# Substitutions in a nanobody designed against a DUF6894 protein

The target was a DUF6894 domain-containing protein from Microvirga.

Target sequence: MPRFYLDLFLGSQSNLDEEGHEIGSLRAVEIEALRTAGELARDRLFTMREANAEDIRVEVKDEHRRPILTVTISIRVDRSGQRS

Starting nanobody sequence: EVQLVESGGGLVQPGGSLRLSCAASGFTSSLRGMYWVRQAPGKGLEWVATIYLKWPVIYYVDSVKGRFTISRDNAKKSLYLQMNSLRAEDTAVYYCARDGTVSVEDDDIELYFEYRGQGTLVTVSS

Modelled complex:
Amino acid sequence: MPRFYLDLFLGSQSNLDEEGHEIGSLRAVEIEALRTAGELARDRLFTMREANAEDIRVEVKDEHRRPILTVTISIRVDRSGQRS
Amino acid sequence: EVQLVESGGGLVQPGGSLRLSCAASGFTSSLRGMYWVRQAPGKGLEWVATIYLKWPVIYYVDSVKGRFTISRDNAKKSLYLQMNSLRAEDTAVYYCARDGTVSVEDDDIELYFEYRGQGTLVTVSS
């Protein structure tokens, strides 16, 4: 199976994938990257982090550690009637 | 079949330490986040710690920062929680879990996990 590397970036925090993951195809790794980013976003529901916290980025690298795709989630909560 | 089995709970004095373990099996992907949650008597679930993927993207609830350490061993499909400087308020049943969300019912916001084990009881008492 092809090996891919999924690096996580949460604002200033970065976590590089040293081991990599055997994932059957480019389409499959895209889905895994989307799922990972979605889980991080969902976790804000219970980690007590601000909904307008830093962006979530998952960067996928191929077996040669070259970037091939990135998933980015940005969340903004704007409350009606609040002062700017 | 998905299974999560917690162990390592017990009775300990304030200031003491315990190490909890979670054996995970039946999951089709190792790319998901894992969680420790706890439930004190008569209370809802409280999130304690999160770890993602095979490397340490790690979060803790503020009340345990500096005292608890989450870790995992992907080869053994195991999750750990090292608990130091335990306090009476840490008394709870501890669960390892996956796939969390919240439920909103009658102004109550409750933490809910699709997968969690049977739990392991930690009692911190003099």

All structures and binding effects reported here were computed; none was measured.

## Step 1: L53Y/G100L/E114K

The binder's Gly100 (CDR3) hydrogen-bonded through its backbone to target Arg42, while its Leu53 (CDR2) and Glu114 (CDR3) had no lasting contacts. Under L53Y/G100L/E114K, predicted affinity moved upward, and the variant became the parent sequence. Leu100 kept the bond and also packed against Arg42, while Tyr53 and Lys114 stayed unengaged. The added packing may have helped, but no substitution was tested alone.

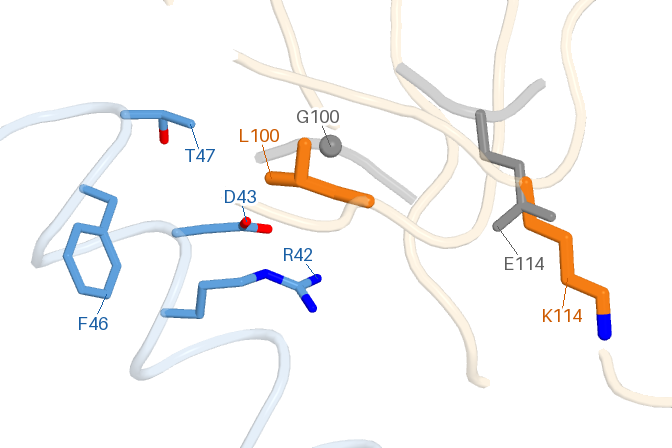
G100L and E114K, with old side chains in gray, new ones in orange, and target Arg42, Asp43, Phe46 and Thr47 in blue. Throughout, dashed lines are the polar contacts of just the one model drawn; the discussion ignores those that don't recur across predictions.

## Step 2: S30W/G33R/Y35R

In CDR1, Ser30 grazed target His21, the Gly33 backbone bonded to target Glu39, and Tyr35 hydrogen-bonded to target Arg42 and Asp43. The modelled grip of the variant loosened sharply. No reliable complex emerged; crowding or repulsion near target Arg42 may have been responsible.

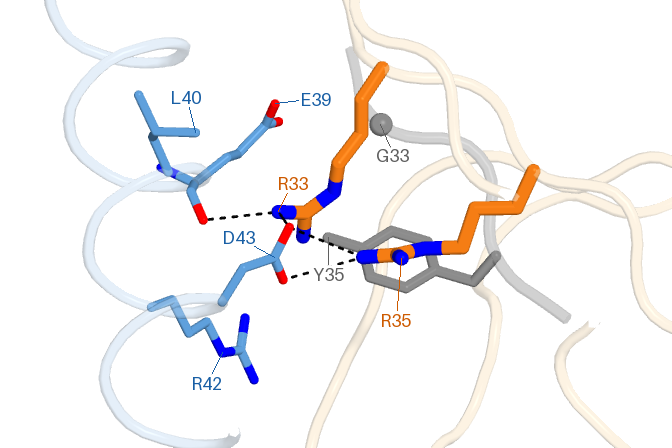
G33R and Y35R beside target Glu39, Leu40, Arg42 and Asp43.

## Step 3: Y59D

Tyr59 in CDR2 lay against target Arg44. Engineered into the parent sequence, Y59D greatly loosened predicted binding. The binder could not be placed with confidence, suggesting that a charge complementary to Arg44 was no replacement for the ring.

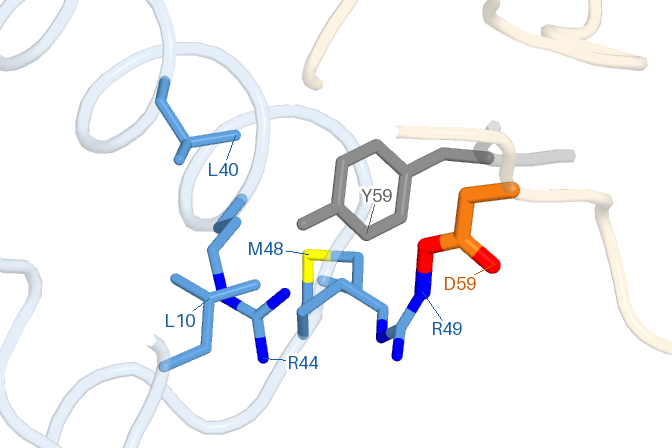
Y59D with target Leu10, Leu40, Arg44, Met48 and Arg49.

## Step 4: S29F

Ser29 in CDR1 hydrogen-bonded to target Glu32. Swapped into the parent sequence, S29F severely impaired computed binding and left the pose uncertain. Phenylalanine lacks the bonding hydroxyl, and its bulk probably fitted poorly beside the carboxylate.

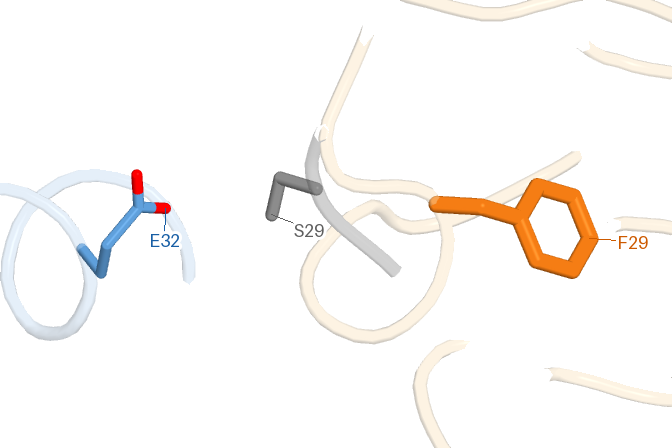
S29F beside target Glu32.

## Step 5: Y59V

Valine replaced binder Tyr59, which rested on target Arg44. Predicted affinity after Y59V stood below that of the parent sequence. Val59 touched target Thr47 instead, while binder Trp55 lost its hydrogen bonds to the target backbone. A small hydrophobic side chain apparently replaced the ring only in part.

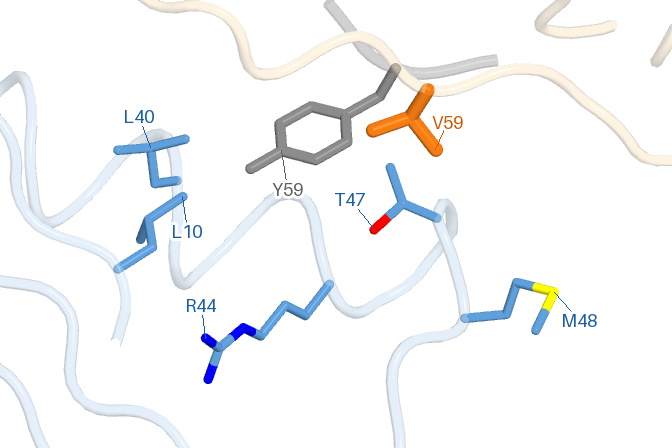
Y59V with target Leu40, Arg44, Thr47 and Met48.

## Step 6: S29T

Binder Ser29, the hydrogen-bond partner of target Glu32, became threonine. Under S29T, expected affinity moved downward. Thr29 only brushed Glu32 despite retaining a hydroxyl, perhaps because its extra methyl group disturbed the bonding geometry.

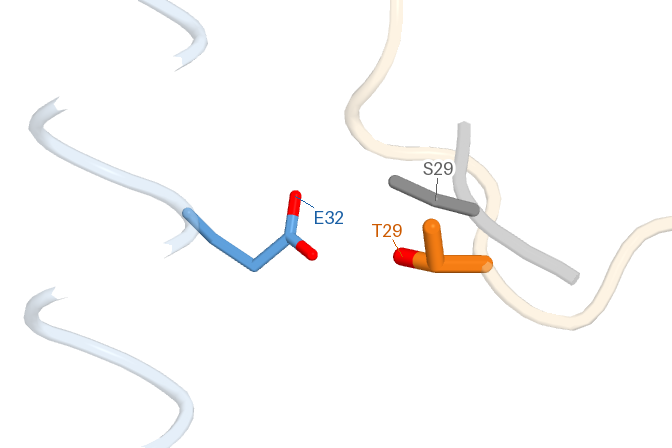
S29T beside target Glu32.

## Step 7: R32K

Arg32 in CDR1 formed a salt bridge with target Glu39 but lay near the like charge of target Arg35. The predicted grip of the R32K variant loosened. Lys32 leaned on Arg35 without forming the bridge, which likely required arginine's longer reach and broader charged group.

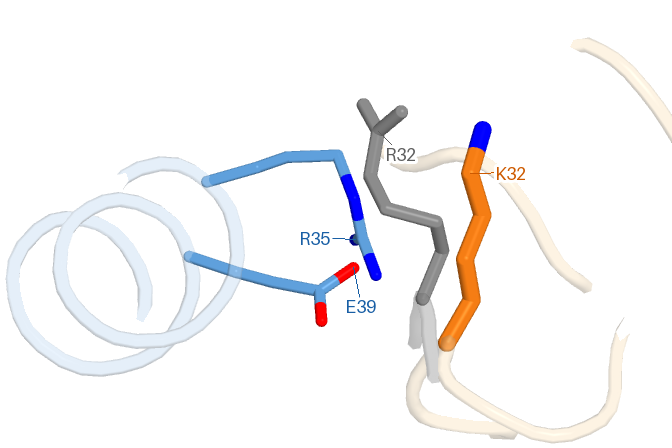
R32K with target Arg35 and Glu39.

## Step 8: Y53G

Binder Tyr53, which had no persistent target contact, was reduced to glycine. Introduced into the parent sequence, Y53G tightened modelled binding and was carried forward. Gly53 also stayed unengaged, but binder Leu31 and Tyr52 gained packing on target Glu32 and Asp43, respectively. The benefit was presumably indirect, with less bulk or a freer backbone letting CDR2 settle.

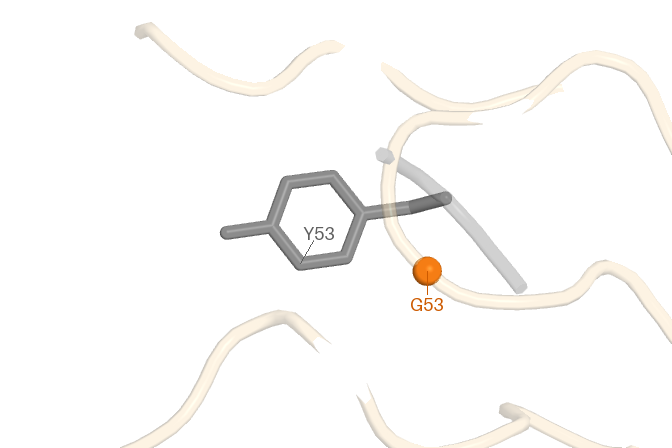
Y53G, with no target residue near enough to be drawn.

## Step 9: W55G

Trp55 in CDR2 packed against target Leu8, Asn15 and Thr36 and hydrogen-bonded to the target backbone at Leu6 and Asn15. Swapped into the parent sequence, W55G impaired predicted binding. Gly55 scarcely reached Asn15. Binder Tyr52 and Val57 gained backbone bonds to that residue, which apparently did not make up for the lost indole.

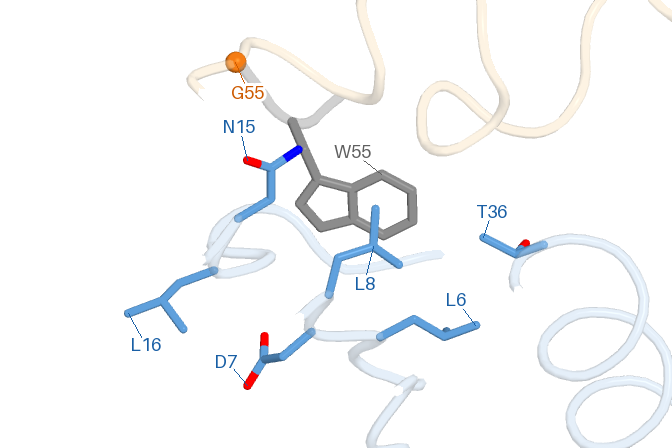
W55G with target Leu6, Leu8, Asn15 and Thr36.

## Step 10: Y35F

Binder Tyr35 hydrogen-bonded to target Arg42 and Asp43, and this substitution removed only its hydroxyl. Computed affinity after Y35F stood far below that of the parent sequence. No dependable pose was found, suggesting that the hydroxyl helped anchor the binder on the charged helix.

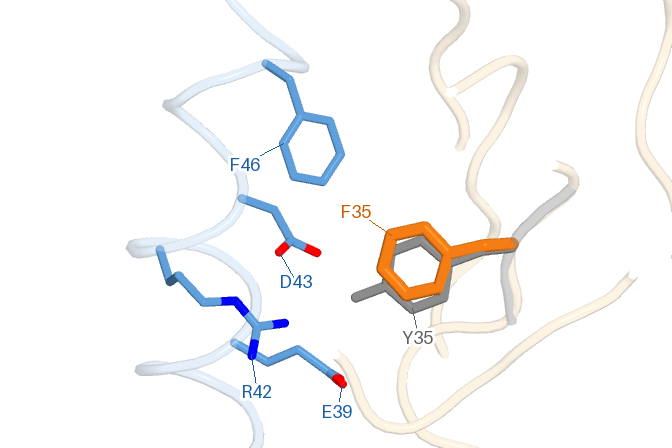
Y35F laid onto the parent's pose, with target Glu39, Arg42, Asp43 and Phe46.

## Step 11: Y59R

Binder Tyr59 now rested on target Thr47 and Met48. Under Y59R, predicted affinity moved steeply downward, and the binder's placement was unresolved. Together with Y59D, this suggested that the largely nonpolar patch suited neither charge.

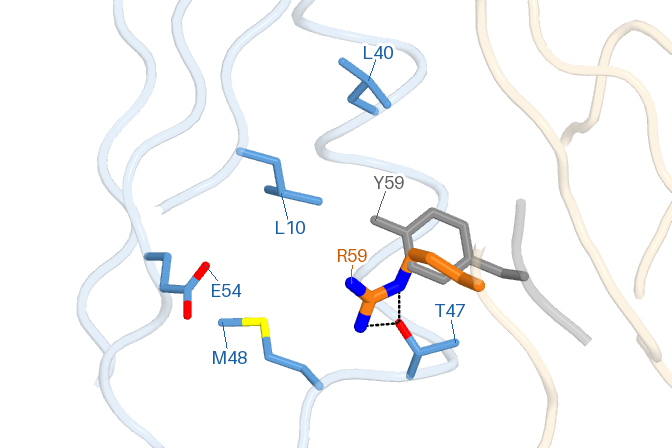
Y59R with target Leu10, Leu40, Thr47, Met48 and Glu54.

## Step 12: P56N

Pro56 in CDR2 made only glancing contact with target Asn15. The modelled grip of the P56N variant tightened, and it became the parent sequence. Asn56 had no stable contact. Binder Arg32 moved its salt bridge from target Glu39 to Glu32 and bonded to target Thr36, while binder Ser29 lost its bond to Glu32. Releasing proline's backbone constraint may have allowed this rearrangement.

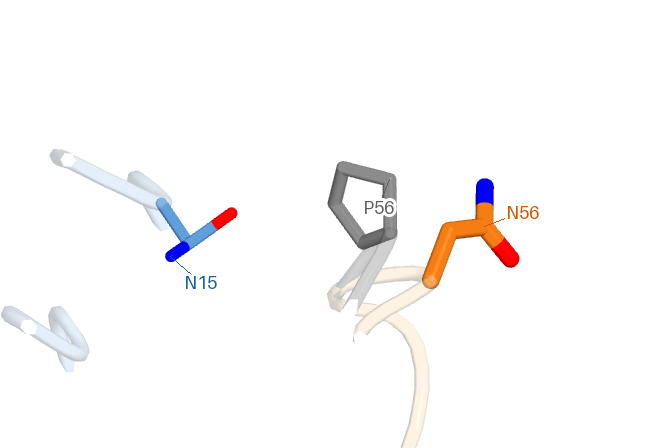
P56N beside target Asn15.

## Step 13: G33Y/Y35Q/V57E

The binder's Gly33 bonded to target Glu39, its Tyr35 engaged target Arg42, Asp43 and Phe46, and its Val57 touched target Leu10 and Asn15. Engineered into the parent sequence, the substitutions greatly loosened predicted binding, leaving no credible pose. Bulk at position 33, loss of the ring at 35 and a charge beside target Leu10 were all possible causes.

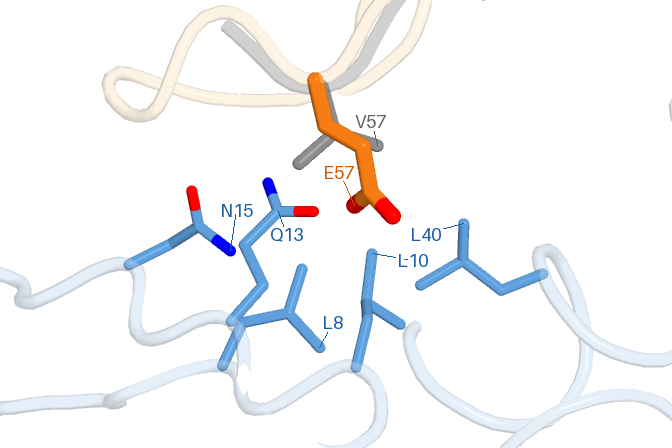
V57E laid onto the parent's pose, with target Leu8, Leu10, Gln13 and Asn15.

## Step 14: V102I

Val102 in CDR3 packed against target Arg42 and Leu45. Swapped in, V102I did not appreciably alter expected binding and was not retained. Ile102 kept both contacts and reached target Phe46, which perhaps added little because other binder residues already covered that ring.

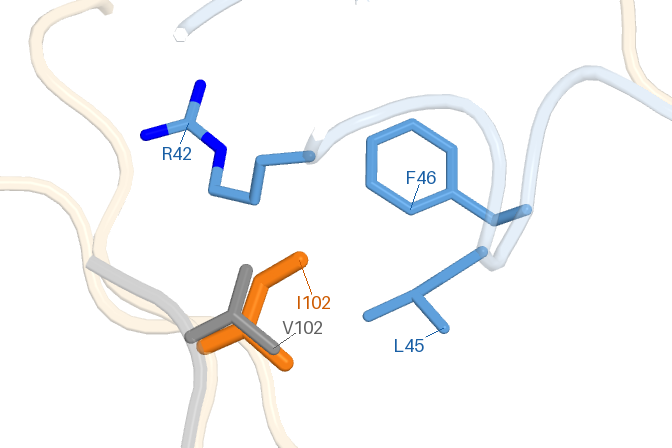
V102I with target Arg42, Leu45 and Phe46.

## Step 15: Y35F on the Asn56 parent

In this parent, binder Tyr35 bonded to target Arg42 and Asp43 and packed against target Asp43 and Phe46. Predicted affinity after Y35F stood below that of the parent sequence, though by less than in step 10. Phe35 still touched Asp43 but made neither hydrogen bond, again pointing to the hydroxyl's importance.

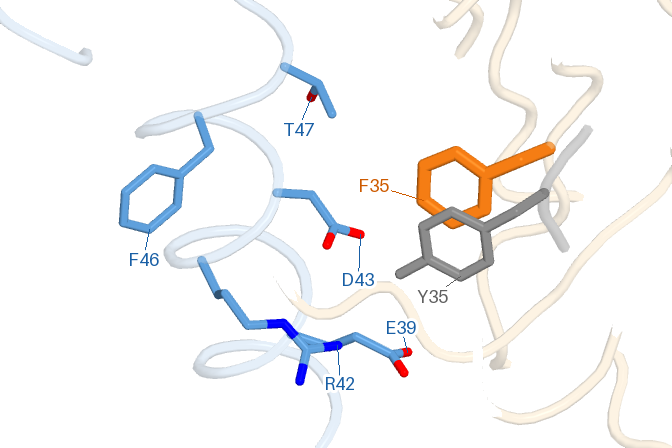
Y35F with target Glu39, Arg42, Asp43, Phe46 and Thr47.

## Step 16: T101Y

Thr101 in CDR3 lightly touched target Arg42. Under T101Y, computed affinity hardly moved, and the parent sequence was kept. Tyr101 found no steady partner, so the ring probably lay outside the interface.

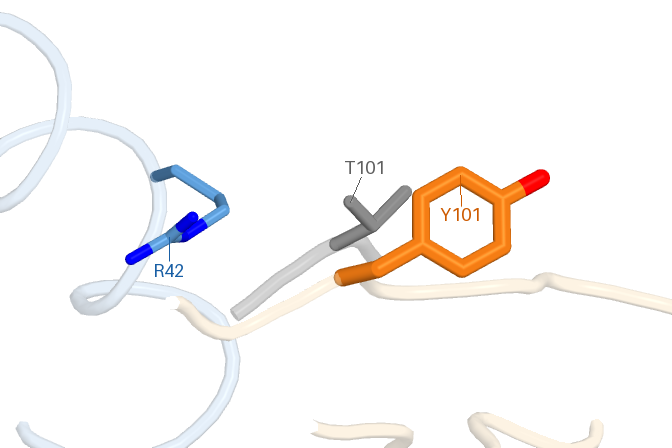
T101Y beside target Arg42.

## Step 17: S29F/K54N/E105S

Lys54 in CDR2 engaged a target loop through a salt bridge to Glu19, a bond to the Gly20 backbone and packing on His21. Binder Ser29 grazed target Glu32, and Glu105 in CDR3 had no lasting contact. The predicted grip of the variant loosened. Asn54 bonded to target Asp17 instead, while Phe29 and Ser105 were unengaged. Losing the lysine's charge at this acidic loop plausibly contributed, although S29F alone had been unfavorable in an earlier parent.

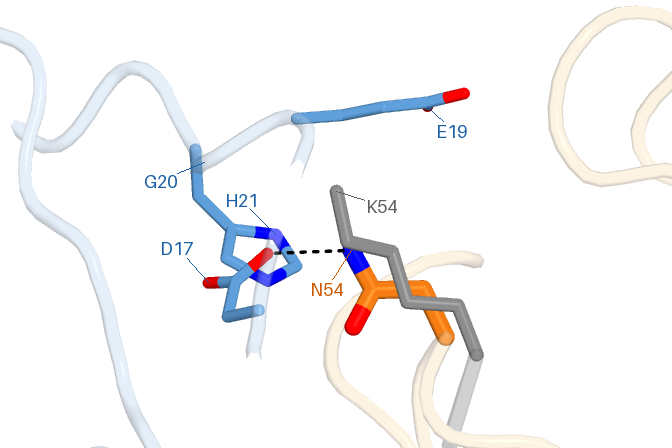
K54N with target Asp17, Glu19, Gly20 and His21.

## Step 18: Y52H/Y59N/I109E

The binder's Tyr52 touched target Leu40 and bonded to target Asp43, its Tyr59 lay on target Thr47 and Met48, and its Ile109 (CDR3) met target Leu45. Built into the parent sequence, the substitutions loosened modelled binding. His52 kept the Asp43 bond, but Asn59 only skimmed Thr47 and Glu109 disengaged. Reduced hydrophobic packing was a likely cause, though the individual effects were not separated.

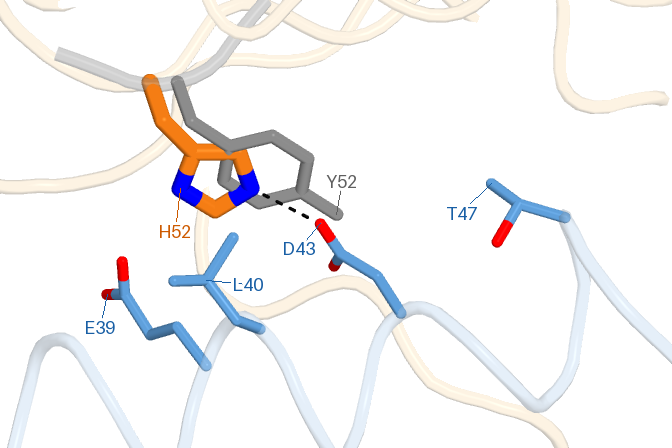
Y52H with target Glu39, Leu40, Asp43 and Thr47.

## Step 19: Y59F

This substitution removed the hydroxyl from binder Tyr59, which contacted target Thr47 and Met48. Predicted affinity after Y59F stood about level with that of the parent sequence, which was kept. Phe59 packed against target Leu40 instead, suggesting that the ring mattered more here than the hydroxyl.

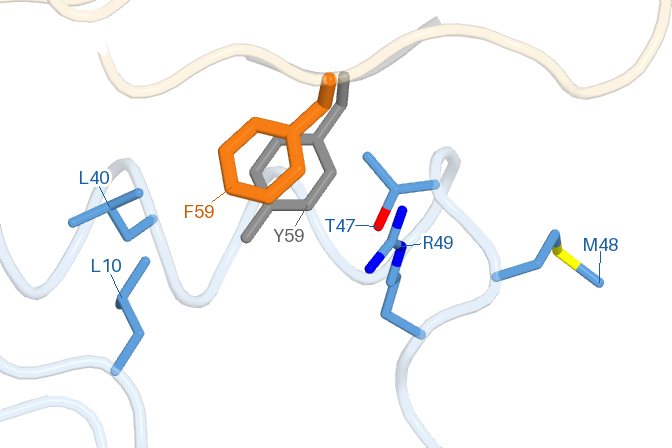
Y59F with target Leu10, Leu40, Thr47 and Met48.

## The resulting design and the target's preferences

The best design carried L53G/P56N/G100L/E114K, accumulated in steps 1, 8 and 12. Its predicted binding was far better than that of the starting nanobody, and its interface was modelled with moderate confidence.

Final sequence: EVQLVESGGGLVQPGGSLRLSCAASGFTSSLRGMYWVRQAPGKGLEWVATIYGKWNVIYYVDSVKGRFTISRDNAKKSLYLQMNSLRAEDTAVYYCARDLTVSVEDDDIELYFKYRGQGTLVTVSS

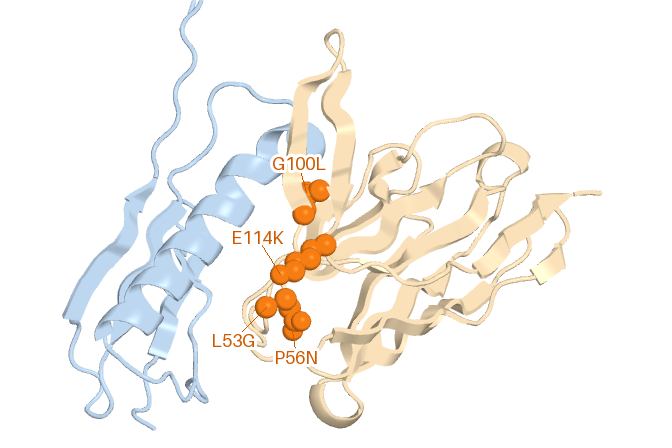
The final complex, with the target in pale blue, the binder in pale orange and side chains that differ from the start as orange spheres.

The predictions favored a binder that met the target's helix with both polar anchors and hydrophobic cover. Binder position 35 called for tyrosine, bonded to target Arg42 and Asp43, and position 59 for an aromatic ring, with or without a hydroxyl. Arginine was preferred to lysine at binder position 32. The binder's Gly33 and Tyr52 added hydrogen bonds, while its Trp47, Leu100, Val102, Ile109 and Leu111 together covered target Leu45 and Phe46.

On the target's strands, the models favored the large indole of binder Trp55, while binder Lys54 paired with the neighboring acidic loop. Glycine at binder position 53 and asparagine at 56 improved predicted binding without steady contact, possibly by relaxing CDR2.

The predictions argued against charged or small residues at binder position 59, threonine or phenylalanine at 29, and combined replacement of Gly33 and Tyr35. Larger side chains at binder positions 101 and 102 were tolerated but brought no predicted gain.